The target is a DUF4258 domain-containing protein from Gemmatimonadota.

Target sequence: MGFSEAKRVVVAALRKGNFEHEARETLAEKNLLAVGDVDASEVAGLVLKTRSEDYGESPHHWDQSVVVHTFTPTVREERWYIKVYFVETDGEDRKAMFISVHRAGD

Starting nanobody, numbered sequentially along the chain: QVQLVESGGGLVQAGGSLRLSCAASRSTVDFIQWGWYRQAPGKQRELVADILGASMTDYADSVKGRFTIARDNAKNTAYLQMNSLKPEDTAVYYCNATPYDDSGTELWGQGTQVTVSS

Predicted complex (target, then binder):
Amino acid sequence: MGFSEAKRVVVAALRKGNFEHEARETLAEKNLLAVGDVDASEVAGLVLKTRSEDYGESPHHWDQSVVVHTFTPTVREERWYIKVYFVETDGEDRKAMFISVHRAGD
Amino acid sequence: QVQLVESGGGLVQAGGSLRLSCAASRSTVDFIQWGWYRQAPGKQRELVADILGASMTDYADSVKGRFTIARDNAKNTAYLQMNSLKPEDTAVYYCNATPYDDSGTELWGQGTQVTVSS
């Protein structure tokens, strides 16, 4: 998928409300989007501010065929940590599954 | 086709104020991001301020406390309030904006000159 395409797909999913959150035991402080401390448009903006050198891909630890996309932009001197993967749906649009949306110093 | 139009530039004395405006022409598209950049002669274009979503702002260190970015979603307009202007603020100021659509493509204005005399 690569950086430019991942960025485009995440932003599209956020705009359309086509996203959910991966359930995890530790996640309320690590997913500010899920708890409403940031909104979807703010997360889309953070993704758009990510430079190519601040993007990475890794396998999902419980399904190694799933690619996790990581965006780590710095905004207002705070490093952000955004992890997301995509789930196929019946349409052309892919649902975004957010694992993490938080500041690194949290 | 959406175009961004800057206004409010001009000549001002050091210590003075200006308010720049950037309006999206006849647009029904929402914007997720607005930004102001500037370019002085012989320098690279640099970020001055931006706003992501409703209220997530970022400022260049050189303008913190003097400049304020704001947006008015009803008018599809962004503003840059510039106070305590200094000669080193002299530049062409560009707005940009990112439509909240699938493309992620940034739009850019043509620029407006700000000149601060000593």
């Amino acid at each position: 998928m690569g950086f430019s395409e991942a960025k485009r797909v995440v932003v599209a999913a956020l705009r359309k409300g086509n996203f959910e959150h991966e359930a995890r035991e530790t996640l309320a402080e690590k997913n500010l989007l899920a708890v409403g401390d940031v909104d979807a448009s703010e997360v889309a903006g953070l993704v758009l501010k990510t430079r190519s050198e601040d993007y990475g891909e890794s396998p999902h630890h419980w399904d190694q065929s799933v690619v996790v996309h990581t965006f780590t932009p710095t905004v207002r001197e705070e490093r952000w940590y955004i992890k997301v993967y995509f789930v196929e749906t019946d349409g052309e649009d892919r649902k975004a599954m957010f694992i993490s949306v938080h500041r690194a110093g949290d | 086709q959406v175009q961004l139009v800057e206004s409010g530039g001009g000549l001002v004395q050091a210590g003075g104020s200006l308010r720049l405006s950037c309006a999206a022409s006849r647009s029904t598209v929402d914007f997720i991001q607005w930004g102001w950049y500037r370019q002085a002669p012989g320098k690279q274009r640099e970020l001055v301020a931006d706003i992501l979503g409703a209220s997530m702002t970022d400022y260049a260190d050189s303008v913190k406390g003097r400049f304020t970015i704001a947006r008015d979603n009803a008018k599809n307009t962004a503003y840059l309030q510039m106070n305590s202007l200094k000669p080193e603020d002299t530049a062409v100021y560009y707005c940009n904006a990112t439509p909240y659509d699938d493309s992620g493509t940034e739009l850019w204005g043509q620029g407006t000159q700000v000149t601060v005399s000593s």

All structures and binding outcomes here were predicted by computation, and none was measured.

## Variant 1: L52F and Y100K

Combining L52F in CDR2 with Y100K in CDR3 gave a large predicted loss against the parent sequence, meaning the best design so far. Leu52 had rested against target Gly45 and Lys49, while Tyr100 contacted target Ser41 and Arg15, making a backbone hydrogen bond to the latter. The variant could not be placed reliably on the target. A lysine beside Arg15 may have been repelled, but the two substitutions were not separated here.

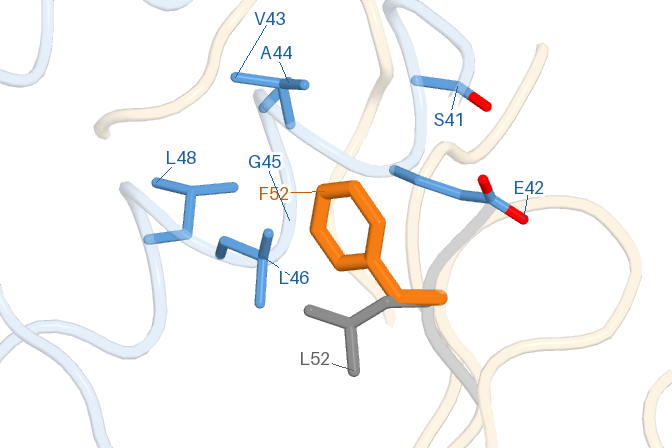
L52F laid onto the parent's pose near target Gly45, Leu46 and Leu48, with the old side chain gray, the new one orange and target residues blue. The close-ups each come from a single predicted structure, whose polar contacts are dashed; the text goes by what most predictions agree on, which may be fewer bonds.

## Variant 2: L52Y

Predicted affinity fell with L52Y. The leucine's contacts with target Gly45 and Lys49 gave way to an uncertain binding position. Glycine lets a partner come close to the helix backbone, and a rigid phenol ring may have fitted there less well.

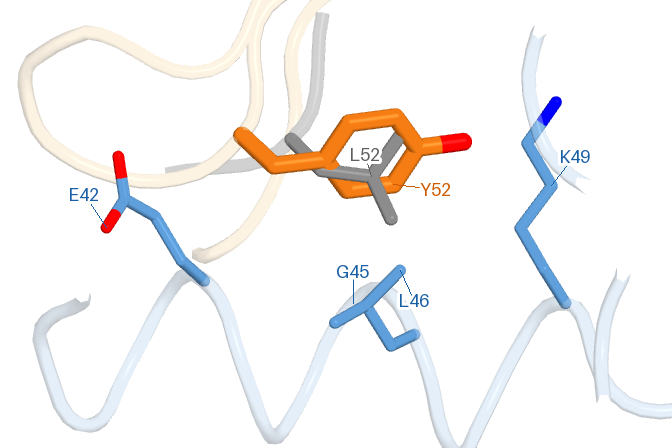
L52Y beside target Glu42, Gly45, Leu46 and Lys49.

## Variant 3: I32M and D50G

The variant carrying I32M in CDR1 and D50G in CDR2 ranked far worse. Ile32 had sat against target Ser41 and Ala44, and Asp50 had formed a salt bridge with target Lys49. No dependable complex emerged. Glycine cannot supply that charge, and methionine is more flexible than isoleucine, so either could have contributed.

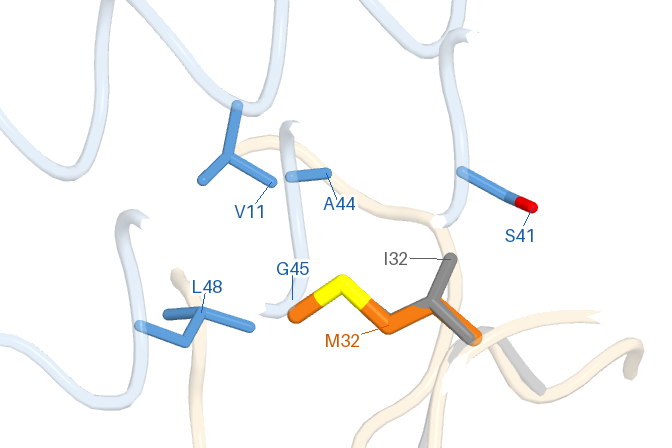
I32M overlaid on the parent's pose near target Ser41, Ala44 and Leu48.

## Variant 4: D58Y and D102L

With D58Y in CDR2 and D102L in CDR3, computed binding stayed about level, and the parent sequence was retained. Tyr58 lay against target Arg76 as the aspartate had, while position 102 moved from target Ala12 to Lys7 and Arg8. The whole pose shifted, adding salt bridges from binder Asp30 to target Arg15 and from binder Asp50 to target Arg76, but separating Tyr100 from target Ser41. These changes may have offset one another.

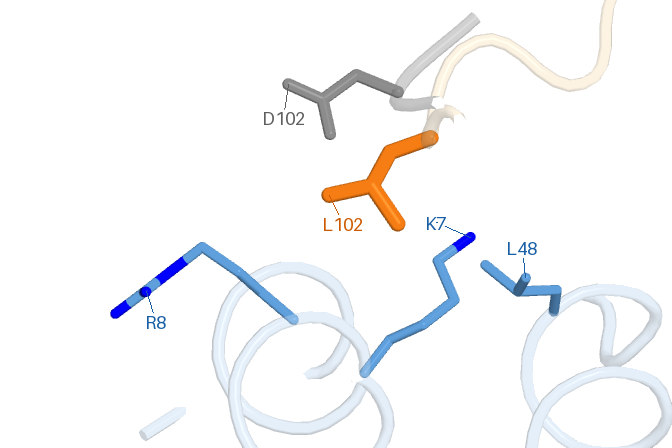
D102L near target Lys7, Arg8 and Leu48, with the old binder laid onto the new pose.

## Variant 5: L52N

L52N sent computed binding sharply down. The contacts with target Gly45 and Lys49 were not replaced by any convincing arrangement. Asparagine is close to leucine in size but polar, which suggested that this position needed a nonpolar surface.

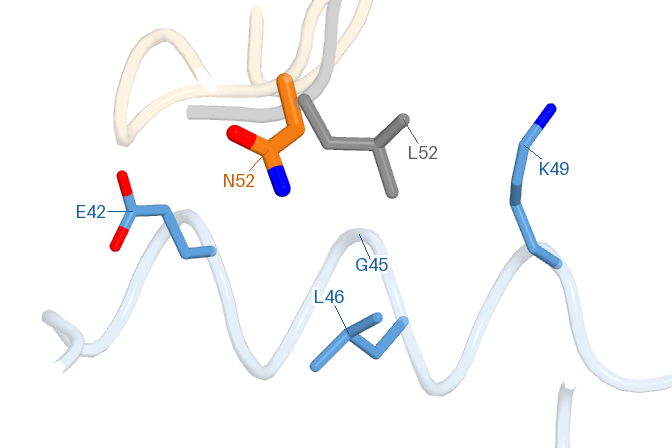
L52N superimposed on the parent's pose beside target Gly45, Leu46 and Lys49.

## Variant 6: Y100S and D102N

Two CDR3 substitutions, Y100S and D102N, produced a large predicted loss. Tyr100 had covered target Arg15 and Ser41, and Asp102 had touched target Ala12, but the new contacts could not be assigned with confidence. Losing the aromatic ring was a plausible cause, although the charge at 102 disappeared too.

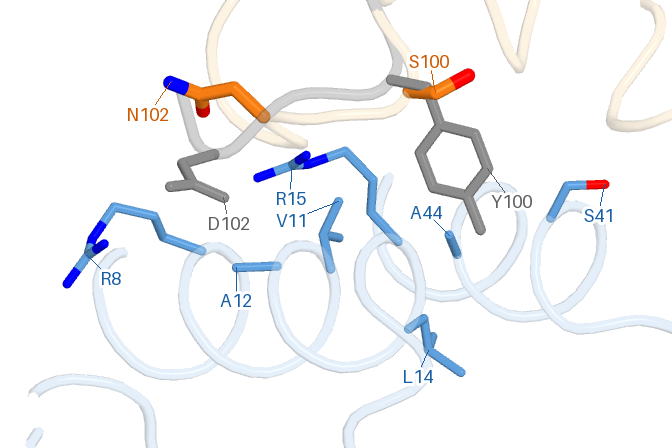
Y100S and D102N laid onto the parent's pose near target Ala12, Arg15 and Ser41.

## Variant 7: Y100N

On its own, Y100N was expected to make a much weaker binder. No reliable binding position was found. This isolated the importance of position 100, where a short polar amide probably could not replace the broad ring lying against target Arg15 and Ser41.

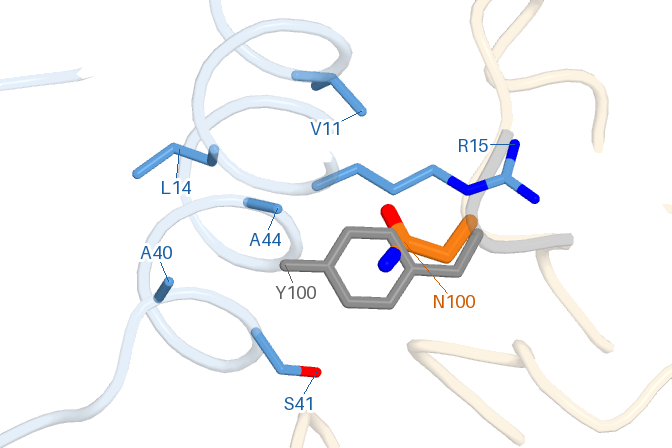
Y100N among target Val11, Leu14, Arg15 and Ser41.

## Variant 8: L52I and G104R

Predicted affinity dropped when L52I was paired with G104R in CDR3. In the parent sequence, Leu52 met target Gly45 and Lys49, and Gly104 only grazed target Leu48. The variant's placement was uncertain. Isoleucine branches closer to the backbone than leucine, and arginine adds bulk and charge, so either might have disturbed the fit.

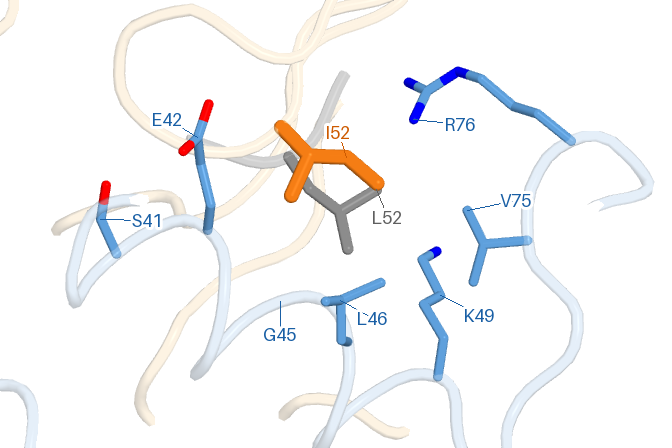
L52I near target Glu42, Gly45, Leu46 and Lys49.

## Variant 9: G53H

G53H in CDR2 ranked far below the parent sequence. Gly53 had made only marginal contact with target Ser41 and Glu42, and the histidine variant had no trustworthy pose. There may have been no room for a ring, or the loop may have needed glycine's backbone freedom.

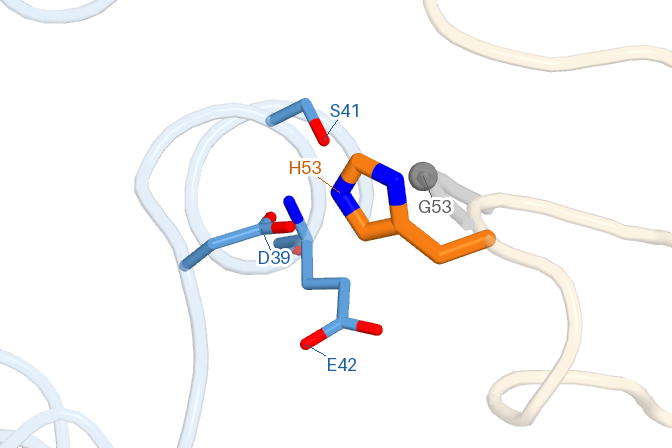
G53H overlaid on the parent's pose beside target Asp39, Ser41 and Glu42.

## Variant 10: Y100N and D102Q

Y100N together with D102Q was a predicted loss. The original contacts, from Tyr100 to target Arg15 and Ser41 and from Asp102 to target Ala12, had no clear replacements. The drop was smaller than with Y100N alone, so Gln102 may have compensated in part, though the contacts did not show how.

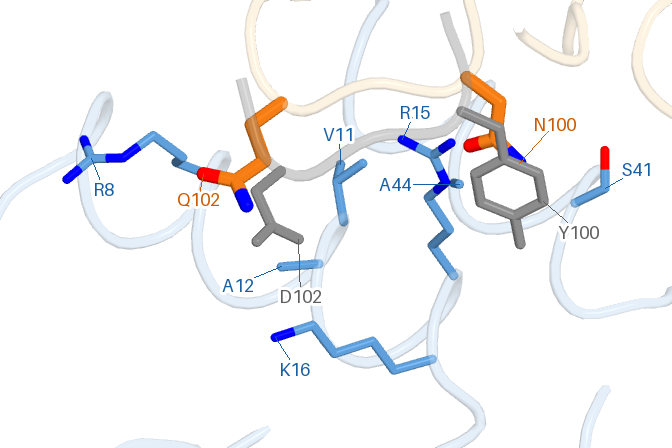
Y100N and D102Q near target Arg8, Ala12, Arg15 and Ser41.

## Variant 11: L52F

Computed binding went down with L52F alone. As with tyrosine, no well-defined complex formed, again suggesting that a ring suited the surface at target Gly45 and Lys49 less well than leucine. The loss was milder than in variant 1, implying that Y100K had added harm there.

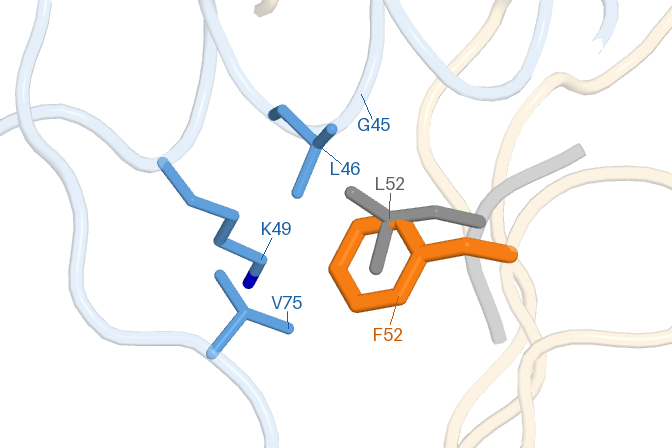
L52F beside target Gly45, Leu46, Lys49 and Val75.

## Variant 12: Q33E and Y100F

Q33E in CDR1 and Y100F together gave a predicted gain, and this variant became the parent sequence. Gln33 had lacked a consistent partner, whereas Glu33 formed salt bridges with target Lys49 and Arg76. Phe100 kept the contacts with target Arg15 and Ser41, without the backbone hydrogen bond, and added Leu14, Ala40 and Ala44. Elsewhere, binder Asp50 gained a salt bridge to target Arg76, and Leu52 left target Gly45 and Lys49.

An extra acid plausibly suited the basic patch, and a ring without a hydroxyl the largely nonpolar pocket. Neither substitution was tested alone, so their shares were unknown.

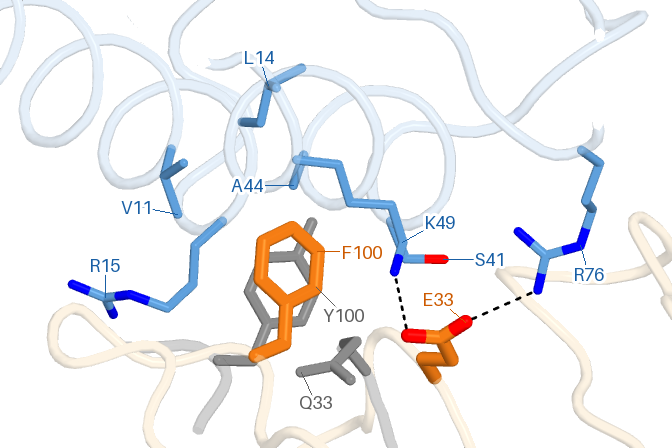
Y100F and Q33E with target Leu14, Arg15, Ala44, Lys49 and Arg76.

## Variant 13: T57Q and F100D

Predicted affinity fell steeply with T57Q in CDR2 and F100D. Thr57 had merely brushed target Arg76, while Phe100 had filled the pocket around target Leu14, Ala40 and Ala44. The variant could not be positioned with confidence. Putting a charge in that pocket seemed the likelier problem, but an effect of Gln57 could not be excluded.

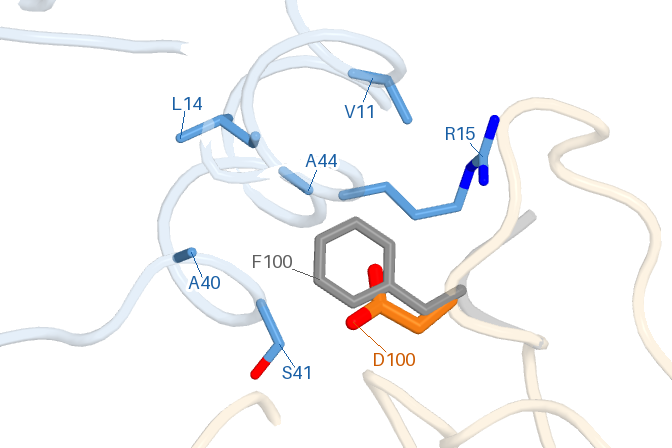
F100D laid onto the parent's pose among target Leu14, Arg15, Ala40 and Ala44.

## Variant 14: D102P

D102P ranked better and was carried forward. In the parent sequence, Asp102 had formed a salt bridge with target Arg15. Pro102 instead nestled against target Arg8 and Ala12. Its nonpolar ring may have suited that helix face, and its restricted backbone may have steadied CDR3 enough to outweigh the lost ion pair.

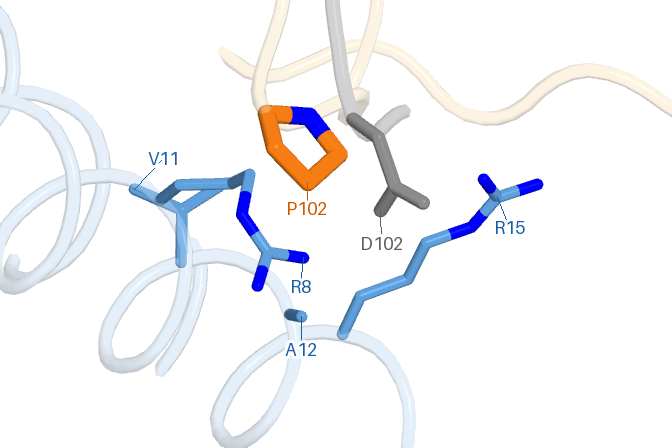
D102P beside target Arg8, Val11, Ala12 and Arg15.

## Variant 15: G53F

The G53F variant was expected to be a far weaker binder. Gly53 had skimmed target Asp39, Ser41 and Glu42, and phenylalanine left the binding mode unresolved. Since histidine had also fared badly, crowding or loop geometry seemed a better explanation than polarity.

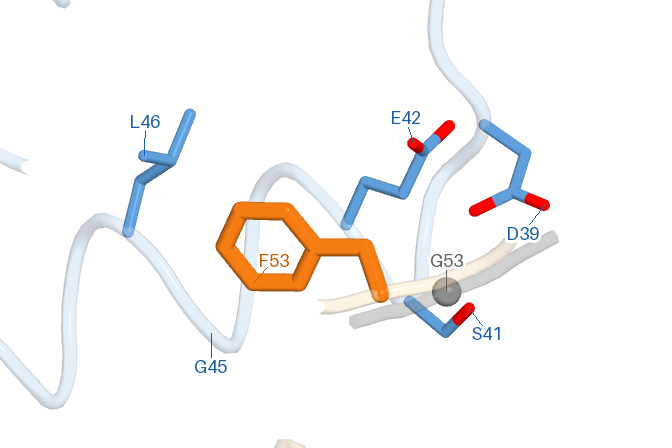
G53F near target Asp39, Ser41 and Glu42.

## Variant 16: A54S and M56N

With A54S and M56N in CDR2, predicted affinity rose, and both joined the parent sequence. Ser54 kept alanine's backbone hydrogen bond to target Asp39 and added further hydrogen bonding to it. Met56 had leaned on target Glu42 and Trp80, with a backbone hydrogen bond to Glu42. Asn56 contacted and hydrogen-bonded to both target Glu42 and Arg76, including a backbone bond to Arg76.

Binder Ser55 lost its backbone hydrogen bond to target Glu42. Small polar side chains appeared to suit this charged surface overall, though the gain could be credited only to the pair.

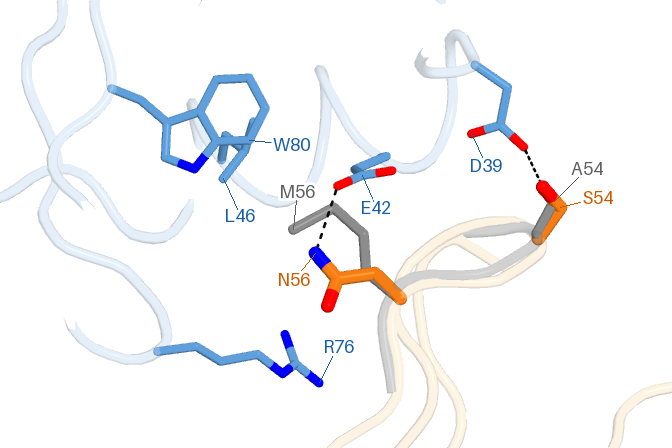
M56N and A54S with target Asp39, Glu42, Arg76 and Trp80.

## Variant 17: F100M and P102D

F100M combined with the reversion P102D caused a large predicted loss. Met100 still reached target Leu14, Arg15, Ala40 and Ser41, but lacked the contacts with Val11 and Ala44 and the backbone hydrogen bond to Arg15 that Phe100 now made. Asp102 regained its salt bridge to target Arg15 in place of proline's contacts with Arg8 and Ala12. Variant 14 suggested that removing proline cost something, and poorer filling of the pocket may have added to it.

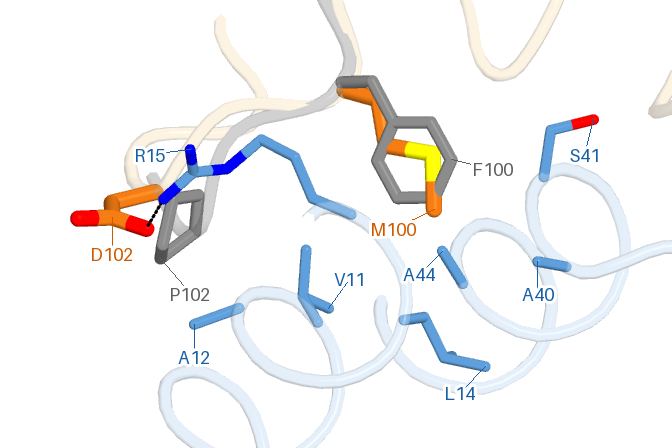
F100M and P102D near target Val11, Ala12, Arg15 and Ala44.

## Variant 18: W34M

W34M in CDR1 ranked far worse. Trp34 had no persistent contact with the target, and the variant had no reliable placement, so contacts did not explain the result. This position usually points into the nanobody core, where tryptophan may have supported the loop carrying Ile32 and Glu33.

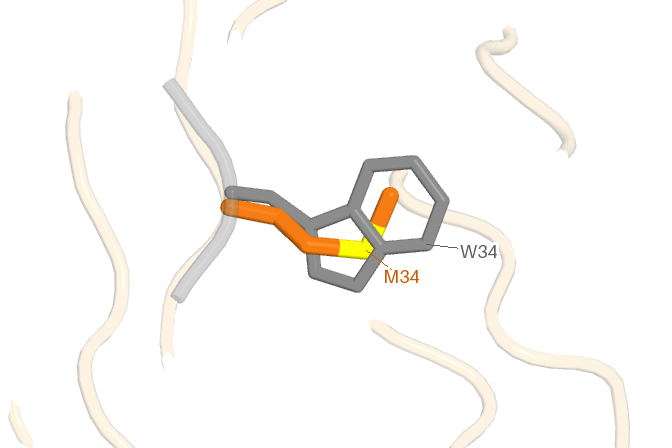
W34M, with no target residue close enough to be drawn.

## The best design

Variant 16 was the best overall, carrying Q33E, A54S, M56N, Y100F and D102P. It ranked far better than the starting nanobody, and its interface was predicted with moderate confidence.

Final sequence: QVQLVESGGGLVQAGGSLRLSCAASRSTVDFIEWGWYRQAPGKQRELVADILGSSNTDYADSVKGRFTIARDNAKNTAYLQMNSLKPEDTAVYYCNATPFDPSGTELWGQGTQVTVSS

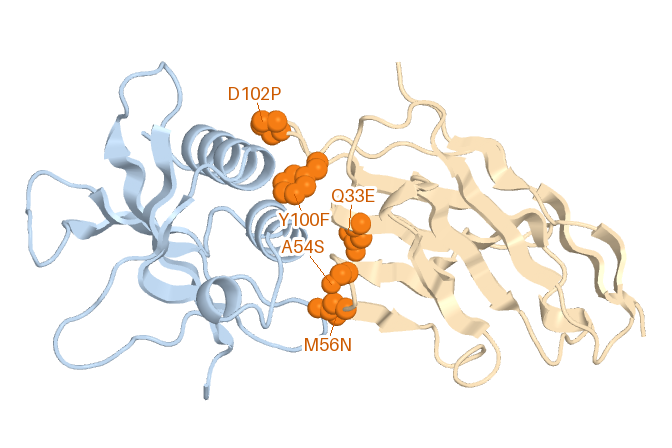
The final complex, with the target pale blue, the binder pale orange and the side chains that differ from the start as orange spheres.

## What the predictions favored

In CDR3, the predictions favored an aromatic ring at 100, with phenylalanine lying among target Val11, Leu14, Arg15, Ala40, Ser41 and Ala44. Every variant that removed the ring ranked worse. Nearby, proline at 102, against target Arg8 and Ala12, was preferred to a salt-bridging aspartate.

The target's charged surface was matched by binder acids, Glu33 facing Lys49 and Asp50 facing Arg76, with binder Asp58 also against Arg76. Small hydrogen-bonding residues completed it, Ser54 at target Asp39 and Asn56 at target Glu42 and Arg76. Aliphatic contacts came from Ile32 on target Ala44 and Leu52, which ended up against target Glu42 and Leu46.

The predictions argued against small polar or charged residues at 100, aromatic rings or asparagine at 52, and bulky replacements for Gly53. They also favored keeping Trp34, which, like Gly53, mattered far more than its contact with the target suggested.